The binder covered a patch of acylphosphatase where an exposed loop runs into a helix, with a neighbouring loop and the edges of some strands around it. Aromatic side chains lay across this surface, and positively charged ones bordered it. The design was a helical minibinder of 69 residues.

Target sequence: MKRVRVKIFGRVQGVFFRYNTRKIAERLGVKGWIRNCEDGSVEAVFEGEDKAVDKIIKWCHKGPSLAKVEKVDVEEEIYRGEFKDFRIVY

Starting binder sequence: MREYRRRIRRIIRGLPPELSEDIEFAIRRLNSRRFLRELLRLLEKLVASEDPDETLREVERLIRRFERQ

In silico complex, binder last:
Amino acid sequence: MKRVRVKIFGRVQGVFFRYNTRKIAERLGVKGWIRNCEDGSVEAVFEGEDKAVDKIIKWCHKGPSLAKVEKVDVEEEIYRGEFKDFRIVY
Amino acid sequence: MREYRRRIRRIIRGLPPELSEDIEFAIRRLNSRRFLRELLRLLEKLVASEDPDETLREVERLIRRFERQ
């Protein structure tokens, strides 16, 4: 089990990033949240099994077909087990 | 063009915000009469359909087509 915070930079808003990330998180059993930031980036927190979290981070480097991901900042955090599902935050 | 934008906005108000916000983003980016007309047709089909994933794929393809000019 691990917890990771990511910040995703590039052409990443307006490309259905949040919708697609939730679908992948649900498939992988990854919990947490994702949101659009005012600076144009996308921020997410992923909690789950180490391999599942690694897979969704890898996907974030590519993103959905309309996205052009330029950078993904990854920060490990202490696992808390605080989420029941994966949600989009506004 | 104001007519197409009004009709699109009425439809997307009934969608989850993560979809409606990103469709609005596309409208601002691809401000052409032809794009808006085709988008409206797809969204009207969405109202008649219960498969949002298939309609979203059609919208993604439409956006990609117009961005490739």
């Amino acid at each position: 089990m691990k917890r990771v915070r990511v910040k995703i930079f590039g052409r990443v808003q307006g490309v259905f990033f949040r919708y697609n990330t939730r679908k992948i998180a649900e498939r992988l059993g990854v919990k947490g949240w994702i949101r659009n930031c005012e600076d144009g980036s996308v921020e997410a927190v992923f909690e789950g099994e180490d391999k599942a979290v690694d897979k969704i981070i890898k996907w974030c480097h590519k993103g959905p077909s309309l996205a052009k991901v330029e950078k993904v900042d990854v920060e490990e955090e202490i696992y808390r087990g605080e989420f029941k599902d994966f949600r989009i935050v506004y | 063009m104001r007519e197409y934008r009004r009709r699109i906005r009425r439809i997307i108000r009934g969608l989850p915000p993560e979809l409606s916000e990103d469709i609005e983003f596309a409208i601002r980016r691809l401000n052409s009469r032809r794009f808006l007309r085709e988008l409206l047709r797809l969204l009207e089909k969405l109202v008649a359909s219960e498969d949002p994933d298939e309609t979203l794929r059609e919208v993604e393809r439409l956006i990609r087509r117009f961005e490739r000019q």

On the target, G14 and F16 sat in the first loop, R18, Y19, N20 and K23 in the helix, and S65 and L66 in the neighbouring loop. R11 and I88 lay on strands, and Y90 ended the chain. The binder met them with its second and fourth helices.

All structures and binding effects described here were computed, not measured. Each variant was made from the incumbent, the best design up to that point, and compared with it.

## Variant 1: R29L

With R29L, binding was predicted to be comparable to that of the starting design. R29, on the binder's second helix, had stood near the target's R11, placing positive charges close together. Leucine removed that pairing but only grazed R11. Any repulsion was probably mild, and the starting design remained the incumbent.

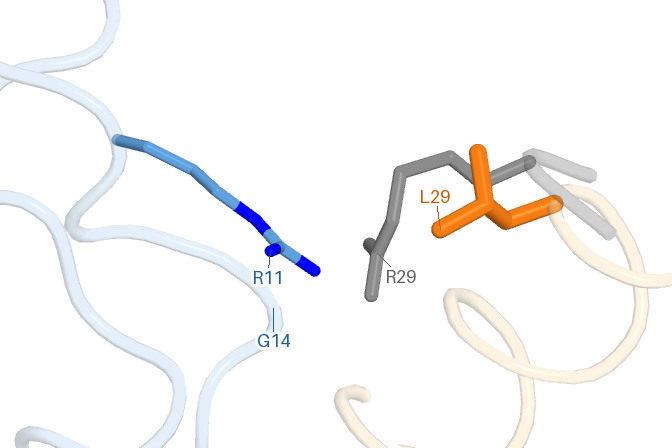
R29L beside the target's R11 and G14, with the old side chain in gray, the new one in orange and target residues in blue. Each close-up shows one of several predicted models, with close polar atoms joined by dashes; only those that persist from model to model count as bonds in the text.

## Variant 2: D22Y

Versus the incumbent, D22Y was predicted to bind far worse. The binder's D22, on the second helix, had rested against the target's G14 and F16, hydrogen-bonded to the F16 backbone and formed a salt bridge with R18. With tyrosine, the binder could not be placed reliably on the target. A large, uncharged ring seems ill suited to a spot so close to the backbone, and the mutation was dropped.

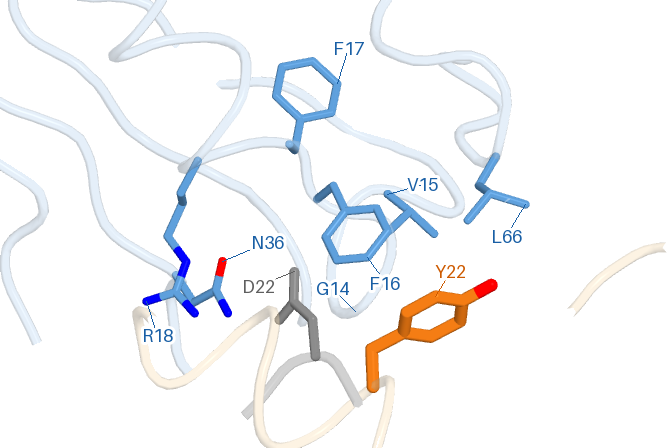
D22Y with the target's G14 to R18, N36 and L66.

## Variant 3: D22N

In the D22N variant, the predicted interaction was greatly weakened, and again no trustworthy binding arrangement emerged. Asparagine is almost the same size as aspartate and can still hydrogen-bond, but it cannot form a salt bridge with the target's R18. Bulk alone therefore could not explain this position's sensitivity, which pointed to the negative charge. The binder kept D22.

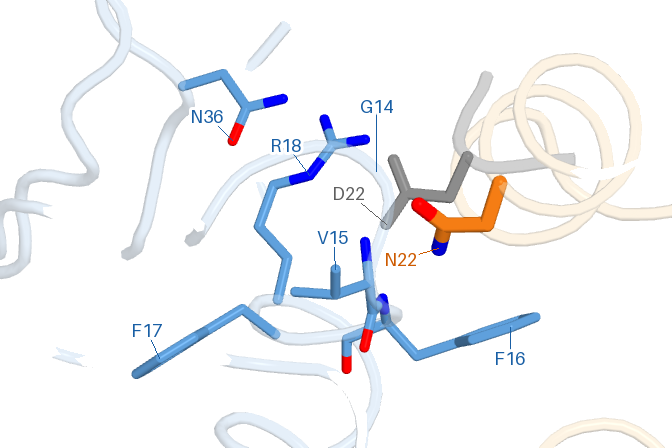
D22N with the target's G14 to R18 and N36.

## Variant 4: E21R

Predicted binding under E21R was severely impaired. E21, next along the binder's second helix, had made its own salt bridge with the target's R18 and leaned against Y90. Arginine gave up both and put a positive charge beside R18, presumably turning attraction into repulsion. A new hydrogen bond from the binder's E60 to the target's N20 did not compensate, and E21 stayed.

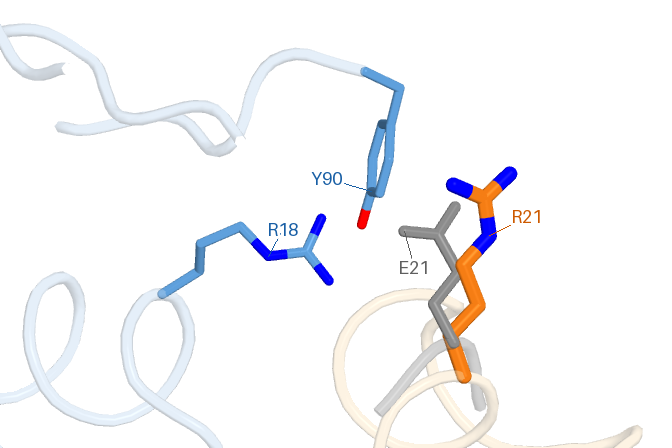
E21R next to the target's R18 and Y90.

## Variant 5: D22S

The D22S substitution sharply reduced predicted affinity and was discarded. Serine still touched the target's G14 and F16 and still hydrogen-bonded to the F16 backbone, but the salt bridge to R18 was gone. Other contacts shifted too, with the binder's E21, L56 and E60 slipping off the target's Y90, F16 and L66, respectively. The backbone hydrogen bond was apparently not enough without the charge.

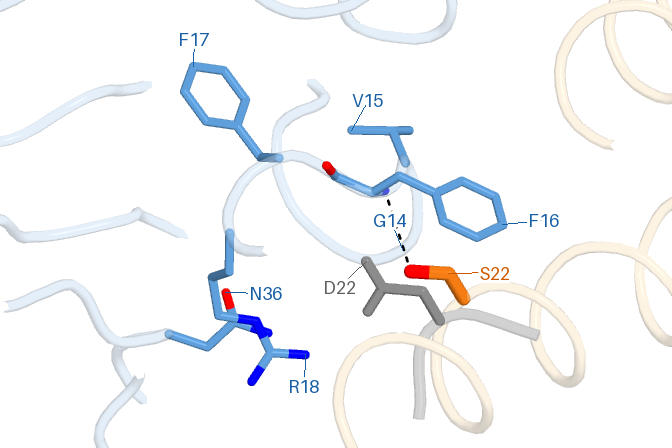
D22S with the target's G14 to R18 and N36.

## Variant 6: E67S

With E67S, binding was expected to be about the same. E67, near the end of the binder's fourth helix, had formed a salt bridge with the target's R11, whereas serine made no lasting contact. A charge pair at the edge of an interface may be worth little because water competes for both partners. With nothing gained, the incumbent stood.

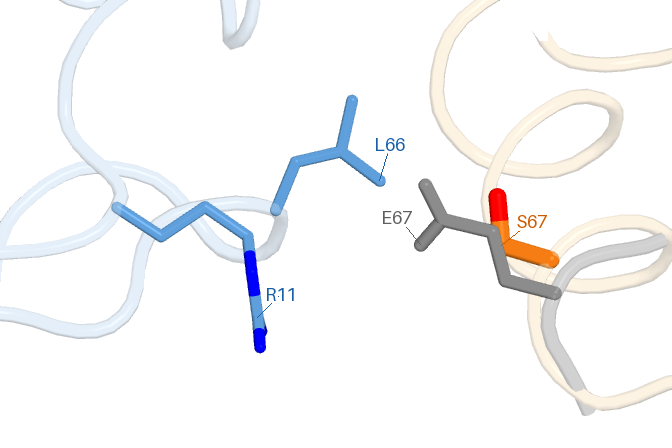
E67S near the target's R11 and L66.

## Variant 7: E60K

Versus the incumbent, E60K bound worse in the prediction and was set aside. E60, on the binder's fourth helix, had lain against the target's F16 and L66, and lysine did the same, so the contacts did not explain the loss. One possibility is that an extra positive charge was unwelcome on an already basic face of the target.

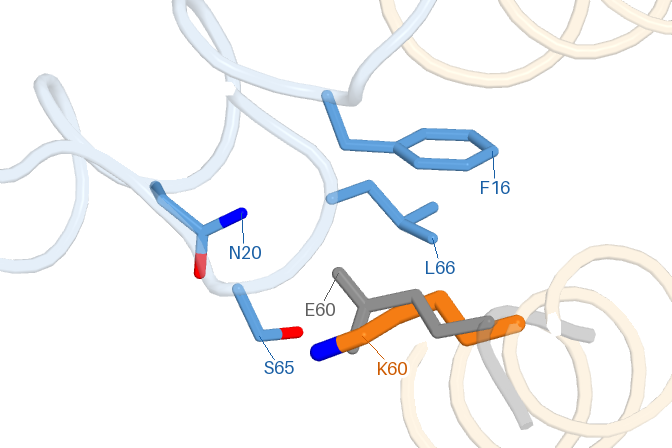
E60K with the target's F16, N20, S65 and L66.

## Variant 8: L19P

In the L19P variant, the modelled interaction was much weaker. The binder's L19, on the second helix, had nestled against the target's F16 and Y19, while proline reached only Y19. Proline offers less hydrophobic surface and lacks the backbone NH that helices rely on, so lost packing and a disturbed helix may both have contributed. Leucine was retained.

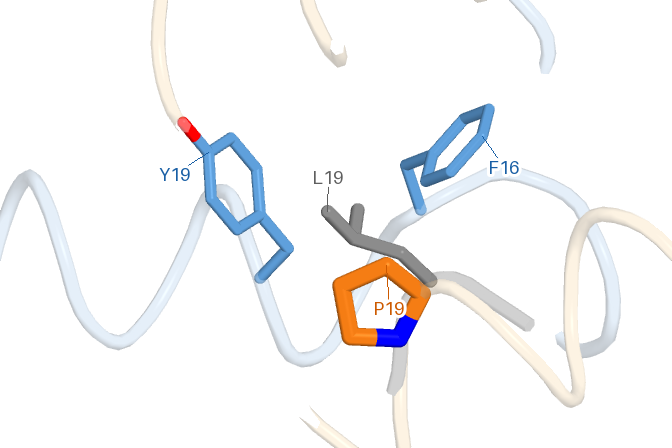
L19P against the target's F16 and Y19.

## Variant 9: D22T

Computed binding under D22T was heavily impaired. Threonine kept the contacts with the target's G14 and F16, including the backbone hydrogen bond, and also touched V15. It lost the R18 salt bridge, however, and the binder's I23 and F25 came away from the target's F16 and G14, respectively. Tyrosine, asparagine, serine and threonine all lack aspartate's charge, the simplest explanation for their shared result. D22 stayed.

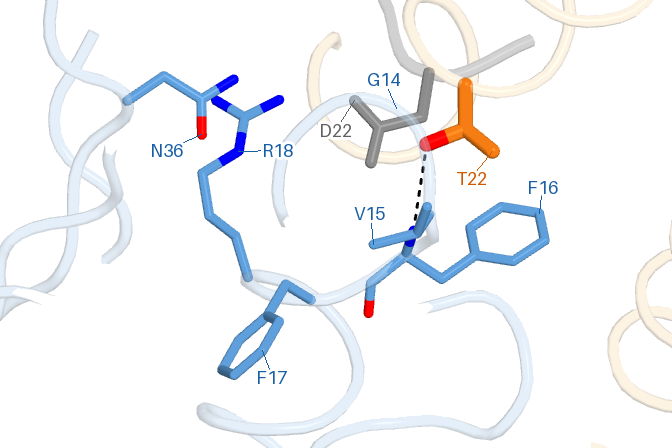
D22T with the target's G14 to R18 and N36.

## Variant 10: D53A

The D53A substitution was neutral with respect to predicted affinity. D53, on the binder's fourth helix, had hydrogen-bonded to the target's Y19 and formed a salt bridge with K23. Alanine made no stable contact at all, suggesting that these polar links added little. The incumbent was unchanged.

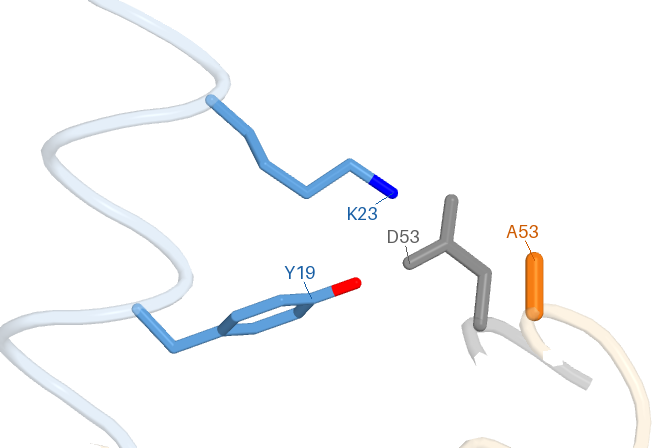
D53A facing the target's Y19 and K23.

## Variant 11: E18D

With E18D, binding was predicted to be better. Glutamate, early in the binder's second helix, had touched the target's Y19 and I88, formed a salt bridge with its R22 and hydrogen-bonded to Y90 through both backbone and side chain. The shorter aspartate gave up Y19 and R22 but kept I88 and the Y90 bonds. It also settled against the target's R18 and Y90 and added a backbone hydrogen bond to R18.

The shorter side chain may have let this end of the helix sit more snugly while keeping its negative charge. Elsewhere, the binder's L56 lost touch with the target's F16, and E60 gained a hydrogen bond to the target's N20, although that bond had also appeared in much poorer variants. E18D became the incumbent.

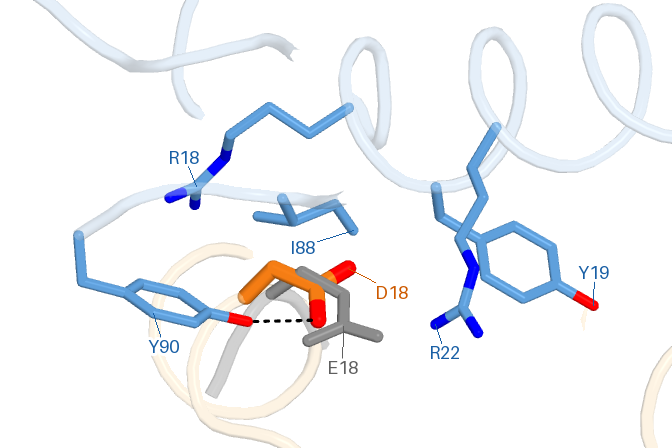
E18D among the target's R18, Y19, R22, I88 and Y90.

## Variant 12: P17V

Versus the new incumbent, P17V was predicted to bind about equally well. Proline, at the start of the binder's second helix, had rested on the target's Y90, and valine did likewise. A small nonpolar side chain seemed sufficient, with or without proline's rigidity. The mutation was not carried forward.

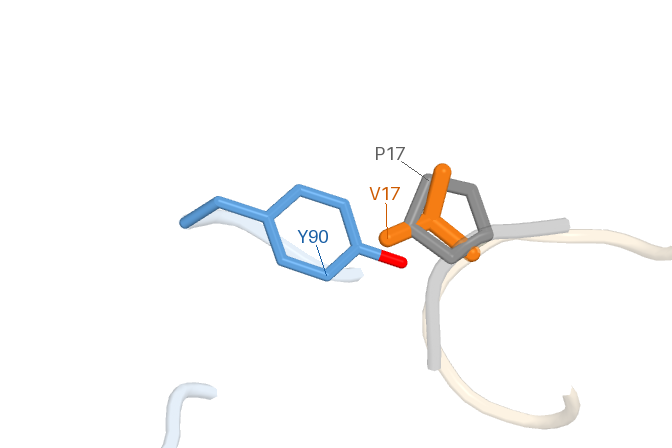
P17V beside the target's Y90.

## Variant 13: D53Q

In the D53Q variant, the computed interaction was preserved. Glutamine lay against the target's K23 but lost aspartate's salt bridge to it and the hydrogen bond to Y19. As with alanine, this suggested that the binder needed no charge at this spot on its fourth helix. D53 remained, since glutamine offered no advantage.

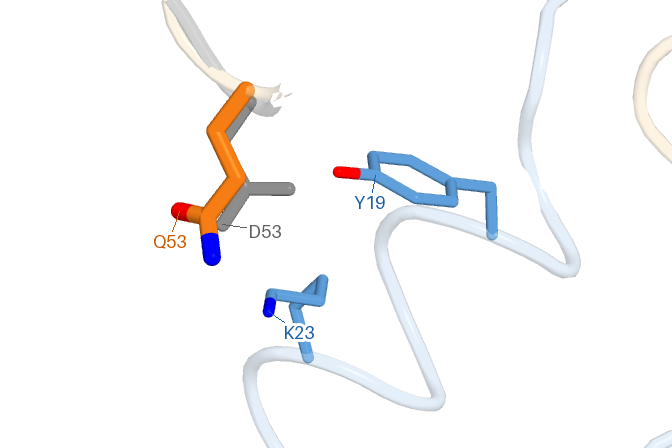
D53Q facing the target's Y19 and K23.

## Variant 14: E60K

Predicted binding under E60K, this time made alongside the incumbent's D18, was severely impaired. Lysine again kept the contacts with the target's F16 and L66, but it lost the hydrogen bond that glutamate now made to N20. That may explain why the penalty was larger than before, while the reversed charge could account for a loss in both backgrounds. The binder kept E60.

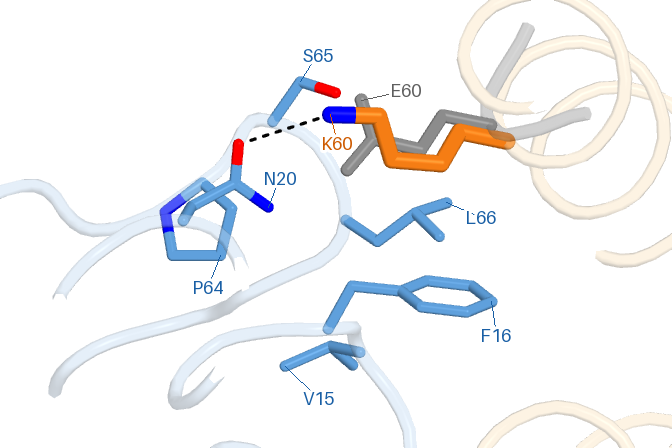
E60K with the target's V15, F16, N20 and P64 to L66.

## Variant 15: I23K

The I23K substitution greatly reduced predicted affinity, leaving no dependable model of the complex. I23, on the binder's second helix, had pressed against the target's F16 ring. Lysine would bring a charge into that hydrophobic contact, which is likely to be costly. It was rejected.

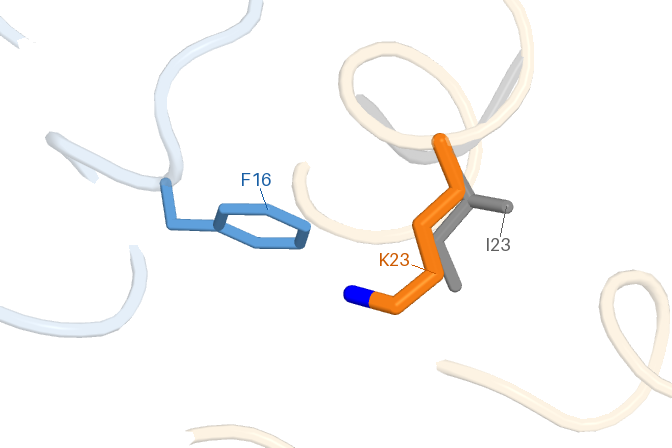
I23K laid onto the earlier design's pose, beside the target's F16.

## Variant 16: I23L

With I23L, binding was expected to be comparable. Leucine met the target's F16 just as isoleucine had. Taken with the lysine result, this implied that hydrophobic character mattered more here than exact branching. The incumbent kept its isoleucine.

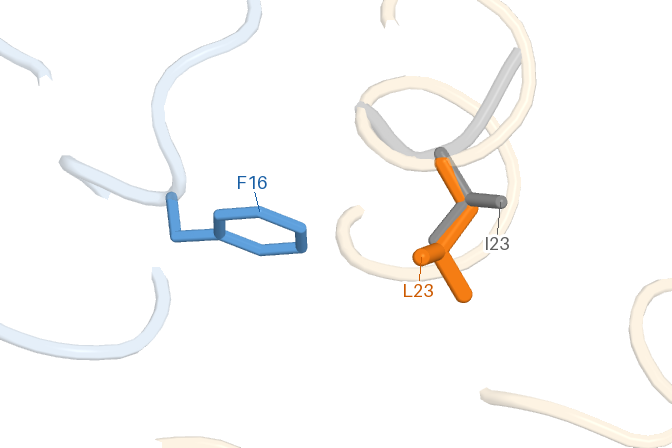
I23L against the target's F16.

## Variant 17: R64A

Versus the incumbent, R64A bound about as well in the prediction. The binder's R64, on the fourth helix, had hydrogen-bonded to the target's S65 and lain along L66, whereas alanine merely brushed L66. A long, flexible side chain may gain little from such contacts once the cost of holding it still is paid. The mutation was not kept.

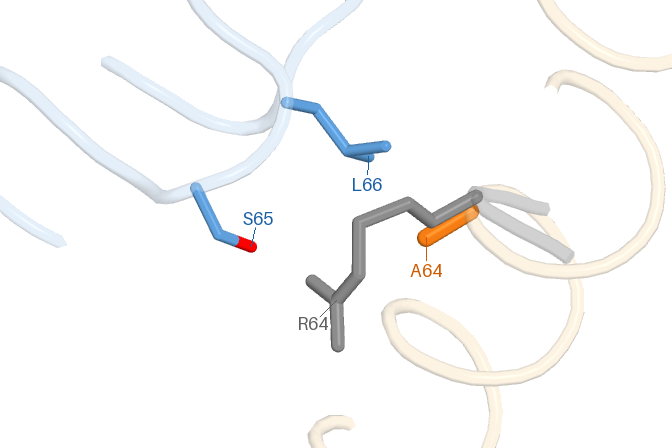
R64A near the target's S65 and L66.

## Variant 18: F25A

In the F25A variant, the predicted interaction was strengthened. F25, on the binder's second helix, had rested on the target's G14, which alanine hardly reached. With the ring gone, the binder's R29, a turn further along, gained a hydrogen bond to the G14 backbone. Removing the bulk may have opened the way for arginine, exchanging a shallow contact with glycine for a polar one. F25A was carried forward.

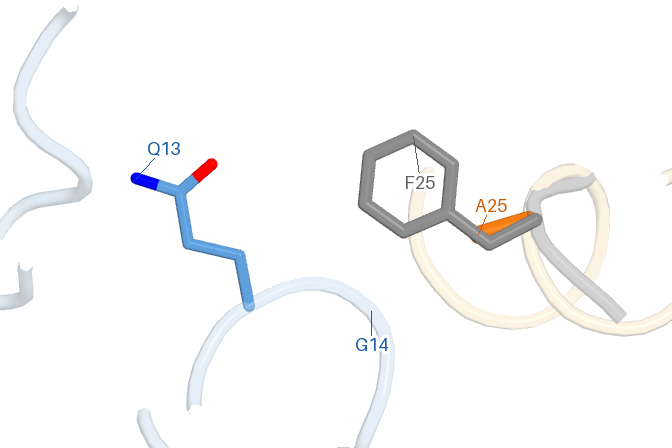
F25A beside the target's Q13 and G14.

## What the target wants

The best design overall was E18D+F25A, which was predicted to bind far better than the start and had a confidently modelled interface.

Final binder sequence: MREYRRRIRRIIRGLPPDLSEDIEAAIRRLNSRRFLRELLRLLEKLVASEDPDETLREVERLIRRFERQ

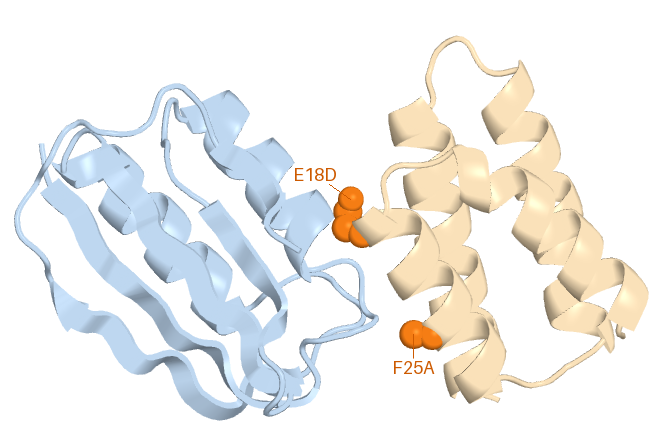
The whole final complex, with the target in pale blue, the binder in pale orange and the mutated side chains D18 and A25 as orange spheres.

The predictions favored a binder that surrounded the target's F16 with hydrophobic side chains and met its R18 with acidic ones. On the binder, that meant aspartate at 22, reaching both the F16 backbone and R18, glutamate at 21, leucine at 19, and isoleucine or leucine at 23. Aspartate was preferred to glutamate at 18, against the target's R18, I88 and Y90, and alanine to phenylalanine at 25, over G14. Glutamate suited position 60 better than lysine did.

Binder positions 17, 29, 53, 64 and 67 tolerated the changes tried, although 29 was varied only before it gained its bond to G14. The salt bridges to the target's R11 and K23 each looked dispensable. What the predictions warned against was a neutral residue at binder position 22, a proline at 19, or a positive charge at 21, 23 or 60.